A lysine on one helix of the target, a bacterial Fur family transcriptional regulator, meets both chains of the antibody Fv examined here. The surrounding site combines helical surface with an exposed loop. All structures and binding outcomes described below are computed, and none has been measured.

Target sequence: MKKMTIQEDLKEKGLKSTKHRMAILDILVKKDHPISAEQIFFEIQEMDVAINLSTVYRNLEVLVEKSMVTKLTLSGDNRSVYEYNRMVHRHYLICLGCKKILAIEHCPIKKYEQQIESETDYKIVGHKLDLYGYCPECREK

Starting Fv: VH: QVQLVQSGAEVKKPGASVKVSCKASGYTFTDYNIHWVRQAPGQGLEWMGYIIPAFSLAKYNEKFKGKATMTSDTSASTAYMELSSLRSDDTAVYYCARPPPNGSDAFAYWGQGTTVTVSS VL: DIVMTQSPSTLSASVGDRVTITCKASQSVDDNLAWYQQKPGKAPKLLISDATNLESGVPSRFSGSGSGTEFTLTISSLQPDDFATYFCQQHWITPYTFGQGTKLEIK

Backbone model:
Amino acid sequence: MKKMTIQEDLKEKGLKSTKHRMAILDILVKKDHPISAEQIFFEIQEMDVAINLSTVYRNLEVLVEKSMVTKLTLSGDNRSVYEYNRMVHRHYLICLGCKKILAIEHCPIKKYEQQIESETDYKIVGHKLDLYGYCPECREK
Amino acid sequence: QVQLVQSGAEVKKPGASVKVSCKASGYTFTDYNIHWVRQAPGQGLEWMGYIIPAFSLAKYNEKFKGKATMTSDTSASTAYMELSSLRSDDTAVYYCARPPPNGSDAFAYWGQGTTVTVSS
Amino acid sequence: DIVMTQSPSTLSASVGDRVTITCKASQSVDDNLAWYQQKPGKAPKLLISDATNLESGVPSRFSGSGSGTEFTLTISSLQPDDFATYFCQQHWITPYTFGQGTKLEIK
């Protein structure tokens, strides 16, 4: 699959490449798991760019609306984590005990979606599927 | 509606310290960083750094590392800047400033300034 | 550090004149440039952010242009209230830096 640059993706979505938006996306692109807005804000402090906490939240809202970033709300506490949308579907296994997040490398319903597209002539543009359970350490309790 | 109100003028002797306060109102204090800018008499503006109230974390222009200490008290919605080991070339007006709400890093809101005079 | 160089240092003009102040950055700051007005004994007042964005409450006779390394503040028809010192500031990368200022004087 062809990999788009951050700037190309922003242009396709009709968004200006501001320094703050680029900084947020640069952090998210490098992560292999979703992270919170506060962690994004903390990691930006390693850059030579000042940013307000309110600016992080505002940009994440816009980026989620435009599907450049995916938001995952953890069950039971309303805290949200964010990841860059790589155009490769990722699904997560979340431990309800320790809140550890494990990536599932393959989309378990890809074939089913293709079948539904052929049967209905719909173009499927997304789905939501994450799994919740207990990691080996937490399930022994 | 947004206001930054600074503490009053200070006259100090060389070697002393001074702590300037900047009380914020009209917004959620932890949503925005507070920057400090100085202006020596008859001179231009010089950015000193900023405090991040949400983390109680300061970032400094390297020129002022060791001279300035920036802190905040969220319960009082107040930022502080302490200058240590004062010298005559620390004589200046010191401003606190805040960015506008739409994400620019310009400074839309300024305190009235605090004059610090260092003389023997 | 990004060096901001303003020109001219002093500008004499009459009410009604079109006035232009230039700011040059030592490296690209994209459009992250602000303009401030300062009167004696007062804090700076933000006029323009992001090179061209006129701040609320600032008269429309003020305009900004440029990107990259060269920027211009223009006052289309000078008014008595406009006699002040003007500063540019890059807000691209810390440490943020200001130009040395341009004093606009009445002729």

Numbering is sequential along each chain and follows no antibody scheme. In the starting model, the lysine, target K19, contacts VH D105 and VL H91, W92 and Y96. CDR-H1 lies along target I51 to S54, while CDR-H2 faces the helix bearing target F41, F42 and Q45. Each design is compared with its parent, the best sequence up to that point.

## Design 1: VH 31

The mutation is D to F at position 31 of VH, in CDR-H1. The aspartate rests against target S54, and its backbone hydrogen-bonds to target L53 and S54. Swapping in phenylalanine is predicted to make the Fv a stronger binder, and this design becomes the parent. The backbone bonds persist while packing extends to target L53 and Y57, suggesting that this patch suits a nonpolar side chain better than a short, charged one.

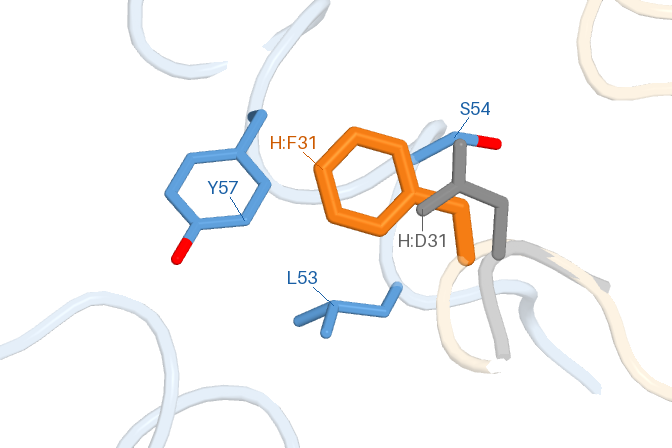
D to F at VH position 31, with the old side chain in gray, the new one in orange and target L53, S54 and Y57 in blue. These views use one predicted model apiece and draw its polar contacts as dashes; a bond that most other predictions lack is treated as absent in the text.

## Design 2: VH 54 and 105

Two VH mutations are combined: A to M at position 54 (CDR-H2) and D to Y at position 105 (CDR-H3). In this parent's model, the alanine only grazes target F41 and L53, and the aspartate only grazes target A50, I51 and N52. Placed in the parent, the pair shifts predicted binding very unfavorably and is dropped.

VH M54 lies against target E38, F41 and L53. VH Y105 contacts target H20, A50, I51 and N52, hydrogen-bonding to the last two. However, VL D31 loses its salt bridge to target K16, and VL H91 loses its backbone hydrogen bond to target K19. These losses may outweigh the added packing, although this design alone cannot assign the effect to either mutation.

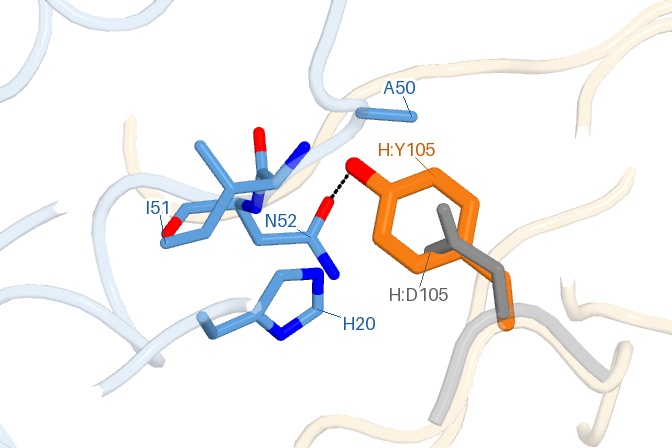
D to Y at VH position 105, with target H20, A50, I51 and N52.

## Design 3: VH 31 and VL 96

F to L at position 31 of VH accompanies Y to F at position 96 of VL (CDR-L3). VH F31 contacts target L53, S54 and Y57, whereas VL Y96 now only brushes target K19 and A50. The outcome is a predicted gain in binding, and both mutations carry forward. VH L31 keeps the contacts of the ring it replaces, and VL F96 settles against target A50. Leucine may fit its patch more easily, or removing the hydroxyl may suit the nonpolar alanine, but the two contributions are not separated.

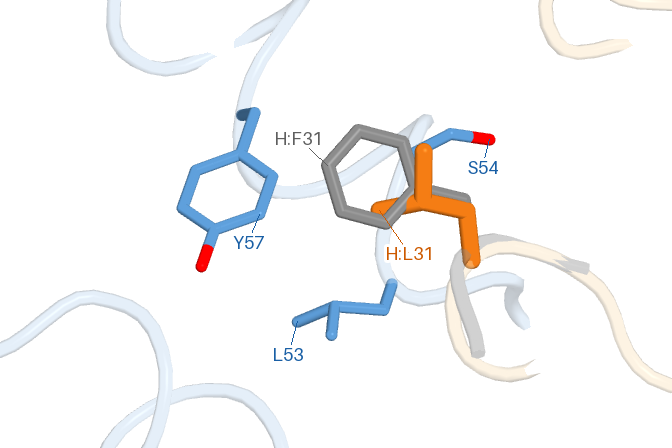
F to L at VH position 31, with target L53, S54 and Y57.

## Design 4: VH 105

D to Y at position 105 of VH is now made alone. In the current parent, the aspartate forms a salt bridge with target K19 and a hydrogen bond with target H20. Tyrosine is expected to leave the Fv a much weaker binder, so the parent stands.

The ring again lies along target A50, I51 and N52 and hydrogen-bonds to the last two. Both aspartate interactions disappear, as does the bond from VL H91 to target K19. A bulky, neutral residue probably disrupts the polar network around the lysine, which could also account for design 2.

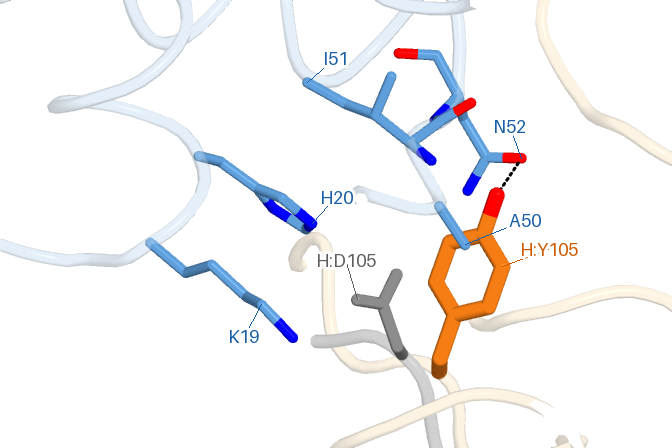
D to Y at VH position 105, with target K19, H20, A50, I51 and N52.

## Design 5: VH 31

The mutation is L to V at position 31 of VH, where leucine touches target L53, S54 and Y57. In the parent, valine shifts computed binding unfavorably and is not kept. It preserves the backbone bonds and the packing against target L53 and S54 but falls short of target Y57. Phenylalanine and leucine both reach that tyrosine and aspartate does not, so reach appears to matter here.

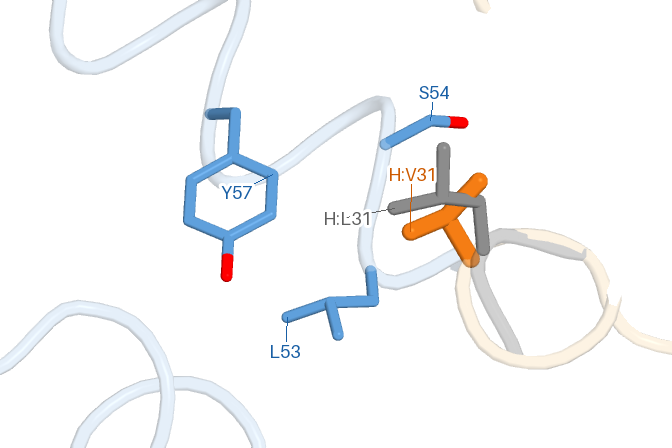
L to V at VH position 31, with target L53, S54 and Y57.

## Design 6: VH 54

A to F at position 54 of VH replaces a methyl group in marginal contact with target F41. The result is a gain in modelled binding, and this design becomes the parent. The ring packs against target E38, F41 and L53, probably burying nonpolar surface that alanine leaves open. Methionine reaches the same residues in design 2, where VH Y105 may mask any benefit.

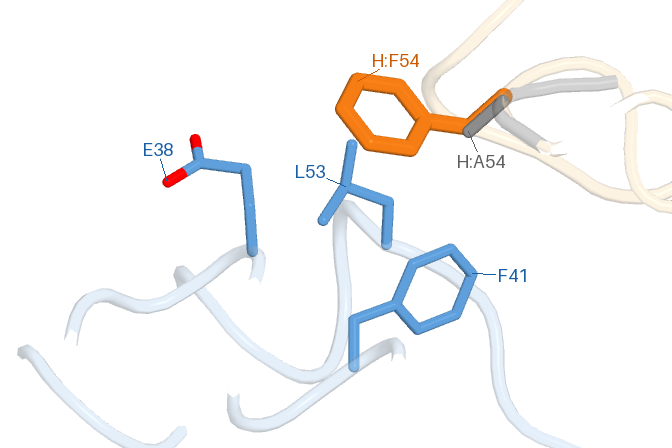
A to F at VH position 54, with target E38, F41 and L53.

## Design 7: VH 32

Y to L at position 32 of VH alters a CDR-H1 residue that lies against target N52 and S54. Swapping in leucine is predicted to give a weaker binder, and tyrosine is retained. Leucine still touches target N52 but no longer target S54. The broad, flat ring likely covers this polar stretch better than a branched side chain does.

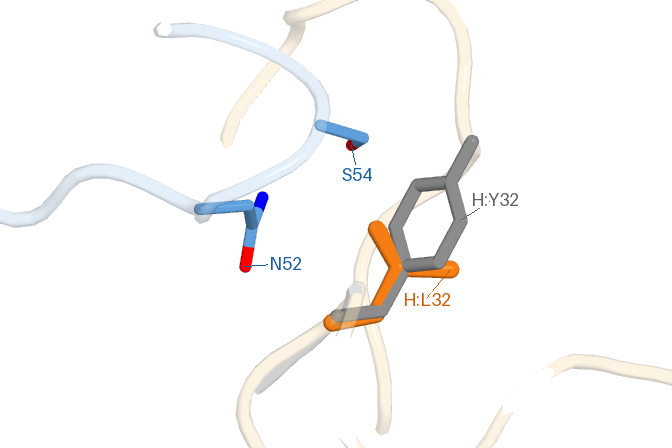
Y to L at VH position 32, with target N52 and S54.

## Design 8: VH 99

The mutation is P to T at position 99 of VH, a CDR-H3 residue that just reaches target N52. Placed in the parent, it leaves predicted binding about where it was and is not adopted. Threonine adds a hydrogen bond to target N52, which may only repay the cost of removing water from the two polar groups.

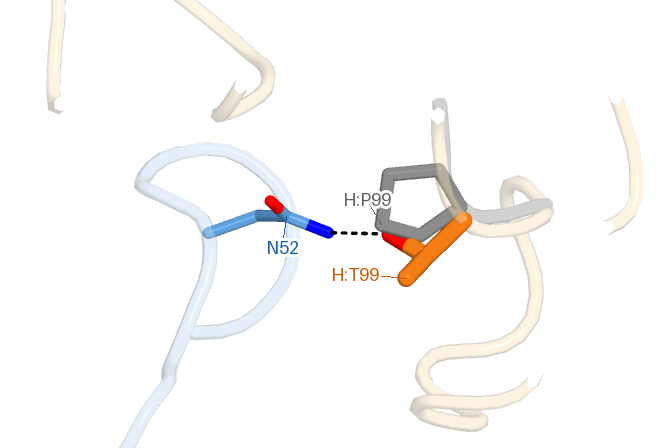
P to T at VH position 99, with target N52.

## Design 9: VH 54 and 56

This design pairs F to Y at position 54 with S to G at position 56, both in CDR-H2 of VH. The phenylalanine contacts target E38, F41 and L53, while the serine has no consistent partner on the target. The computed outcome is no real change in binding, and the parent stays. Tyrosine packs against the same residues and glycine makes no lasting contact, suggesting that the ring matters more than the presence of a hydroxyl.

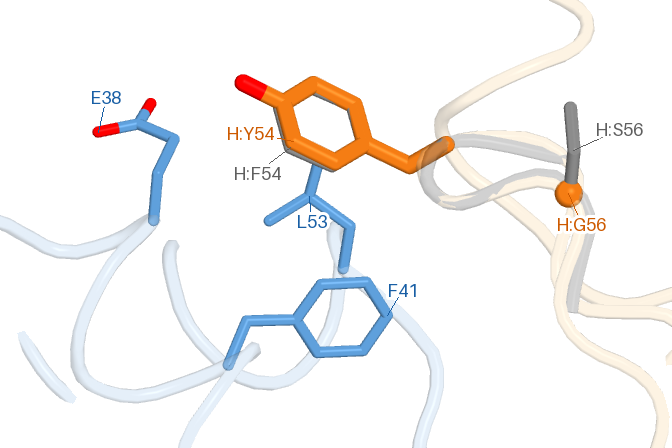
F to Y at VH position 54 and S to G at VH position 56, with target E38, F41 and L53.

## Design 10: VH 101

P to G at position 101 of VH removes a CDR-H3 proline that only skims target R58. Glycine is expected to leave the Fv about as good a binder, and proline remains. Contact with the arginine is still marginal, so this position seems to contribute little directly.

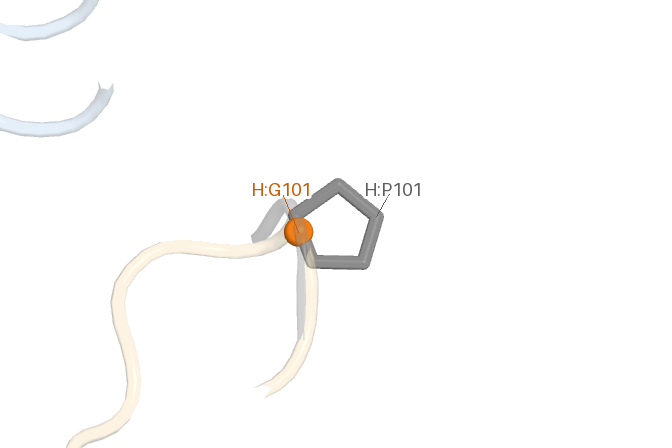
P to G at VH position 101, with no target residue near enough to be drawn.

## Design 11: VH 55

The mutation is F to L at position 55 of VH, in CDR-H2, where the ring rests on target F41, F42 and Q45. Introduced into the parent, it leaves modelled binding essentially unchanged and is not carried forward. Leucine covers the same residues, implying that aromaticity is dispensable here despite the neighboring target phenylalanines.

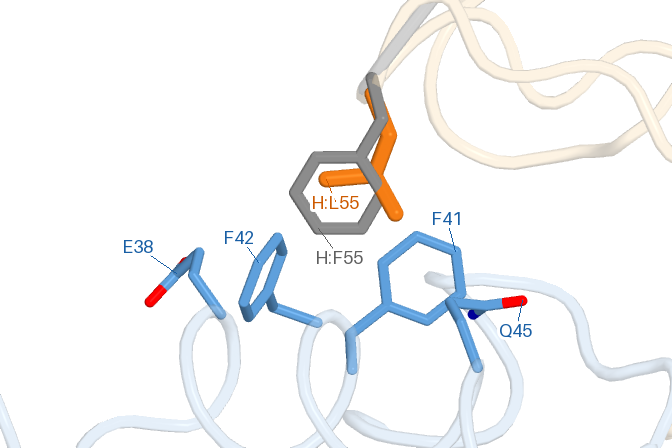
F to L at VH position 55, with target E38, F41, F42 and Q45.

## Design 12: VH 55

F to M at position 55 of VH replaces the same ring on target F41, F42 and Q45. The predicted outcome is no appreciable change in binding, so phenylalanine stays. Methionine maintains these contacts, and the adjacent VH F54 now also touches target F42. This surface appears to accept sizeable hydrophobic residues of several shapes.

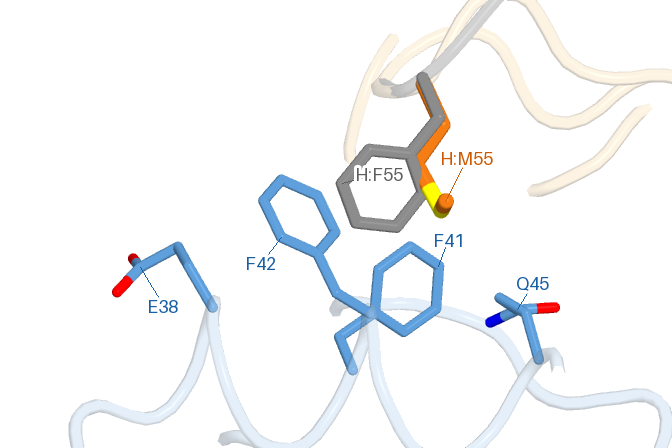
F to M at VH position 55, with target E38, F41, F42 and Q45.

## Design 13: VH 31 and 105

L to V at position 31 is combined with D to T at position 105, both in VH. The leucine contacts target L53, S54 and Y57, and the aspartate bonds to target K19 and H20. Swapping in both is predicted to weaken binding, and neither is kept.

Valine again misses target Y57. Threonine only brushes target H20 and A50, and target K19 loses both the salt bridge and its bond to VL H91. Either mutation could contribute, but because valine is unfavorable alone, the cost of threonine is uncertain.

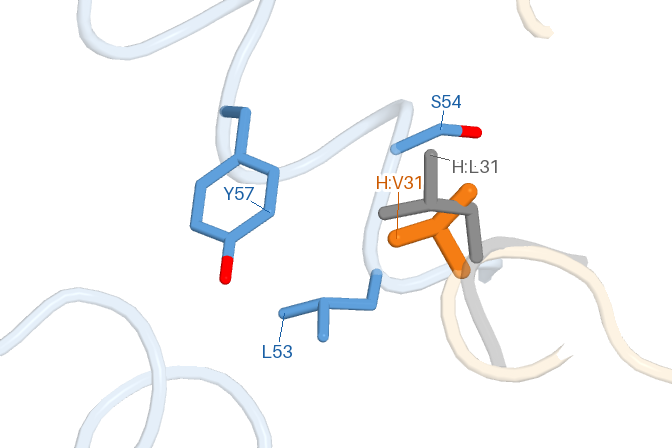
L to V at VH position 31, with target L53, S54 and Y57.

## Design 14: VH 54 and 107

F to Y at position 54 of VH accompanies F to L at position 107, in CDR-H3. VH F54 lies against target E38, F41 and L53, whereas VH F107 makes no persistent target contact. Together they leave computed binding near that of the parent, which is retained. Tyrosine again preserves the packing and leucine gains no stable contact, which probably explains the neutral result.

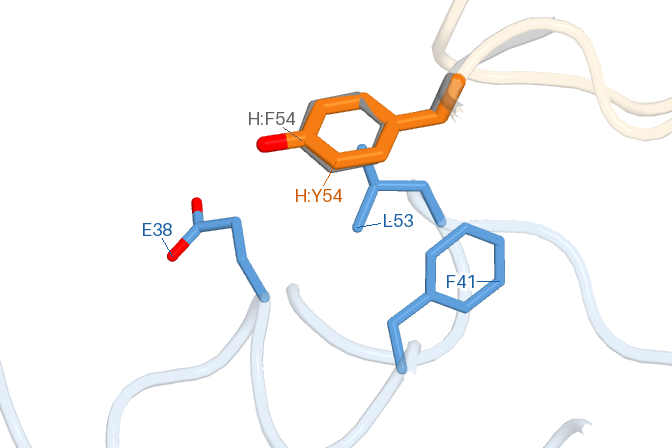
F to Y at VH position 54, with target E38, F41 and L53.

## Overall ranking and target preferences

Design 6 is the best overall and is predicted to bind far better than the starting Fv, with a confidently modelled interface. It carries D to L at position 31 and A to F at position 54 of VH, and Y to F at position 96 of VL.

Final Fv: VH: QVQLVQSGAEVKKPGASVKVSCKASGYTFTLYNIHWVRQAPGQGLEWMGYIIPFFSLAKYNEKFKGKATMTSDTSASTAYMELSSLRSDDTAVYYCARPPPNGSDAFAYWGQGTTVTVSS VL: DIVMTQSPSTLSASVGDRVTITCKASQSVDDNLAWYQQKPGKAPKLLISDATNLESGVPSRFSGSGSGTEFTLTISSLQPDDFATYFCQQHWITPFTFGQGTKLEIK

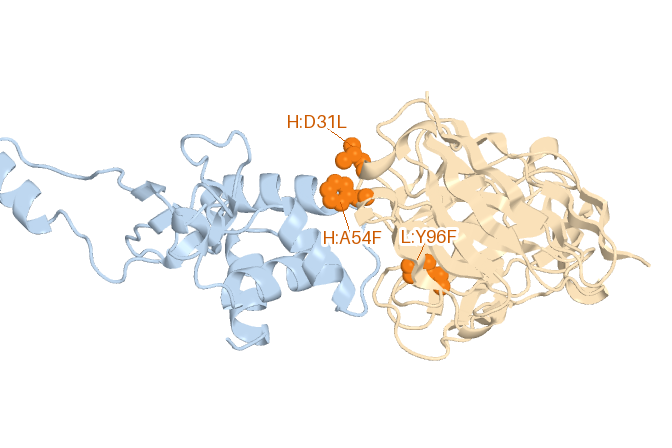
The final complex, with the target in pale blue, the Fv in pale orange and side chains that differ from the start as orange spheres.

The predictions favor hydrophobic coverage of two adjoining patches. VH 31 suits a leucine or phenylalanine long enough to reach target Y57 while its backbone bonds to target L53 and S54. VH 54 suits an aromatic ring against target E38, F41 and L53, and VH 55 beside it accepts phenylalanine, leucine or methionine. Tyrosine is preferred to leucine at VH 32, over target N52 and S54. VL F96 covers target A50, although its individual benefit is unresolved.

The predictions also favor an intact polar network, with VH D105 engaging target K19 and H20, the backbones of VL H91 and W92 holding the same lysine, and VL D31 pairing with target K16. The mutations tried at VH 56, 99, 101 and 107 bring no evident predicted gain. The changes to avoid are a short side chain at VH 31, leucine at VH 32 and, above all, tyrosine at VH 105, whose added contacts come at the expense of the bonds to target K19.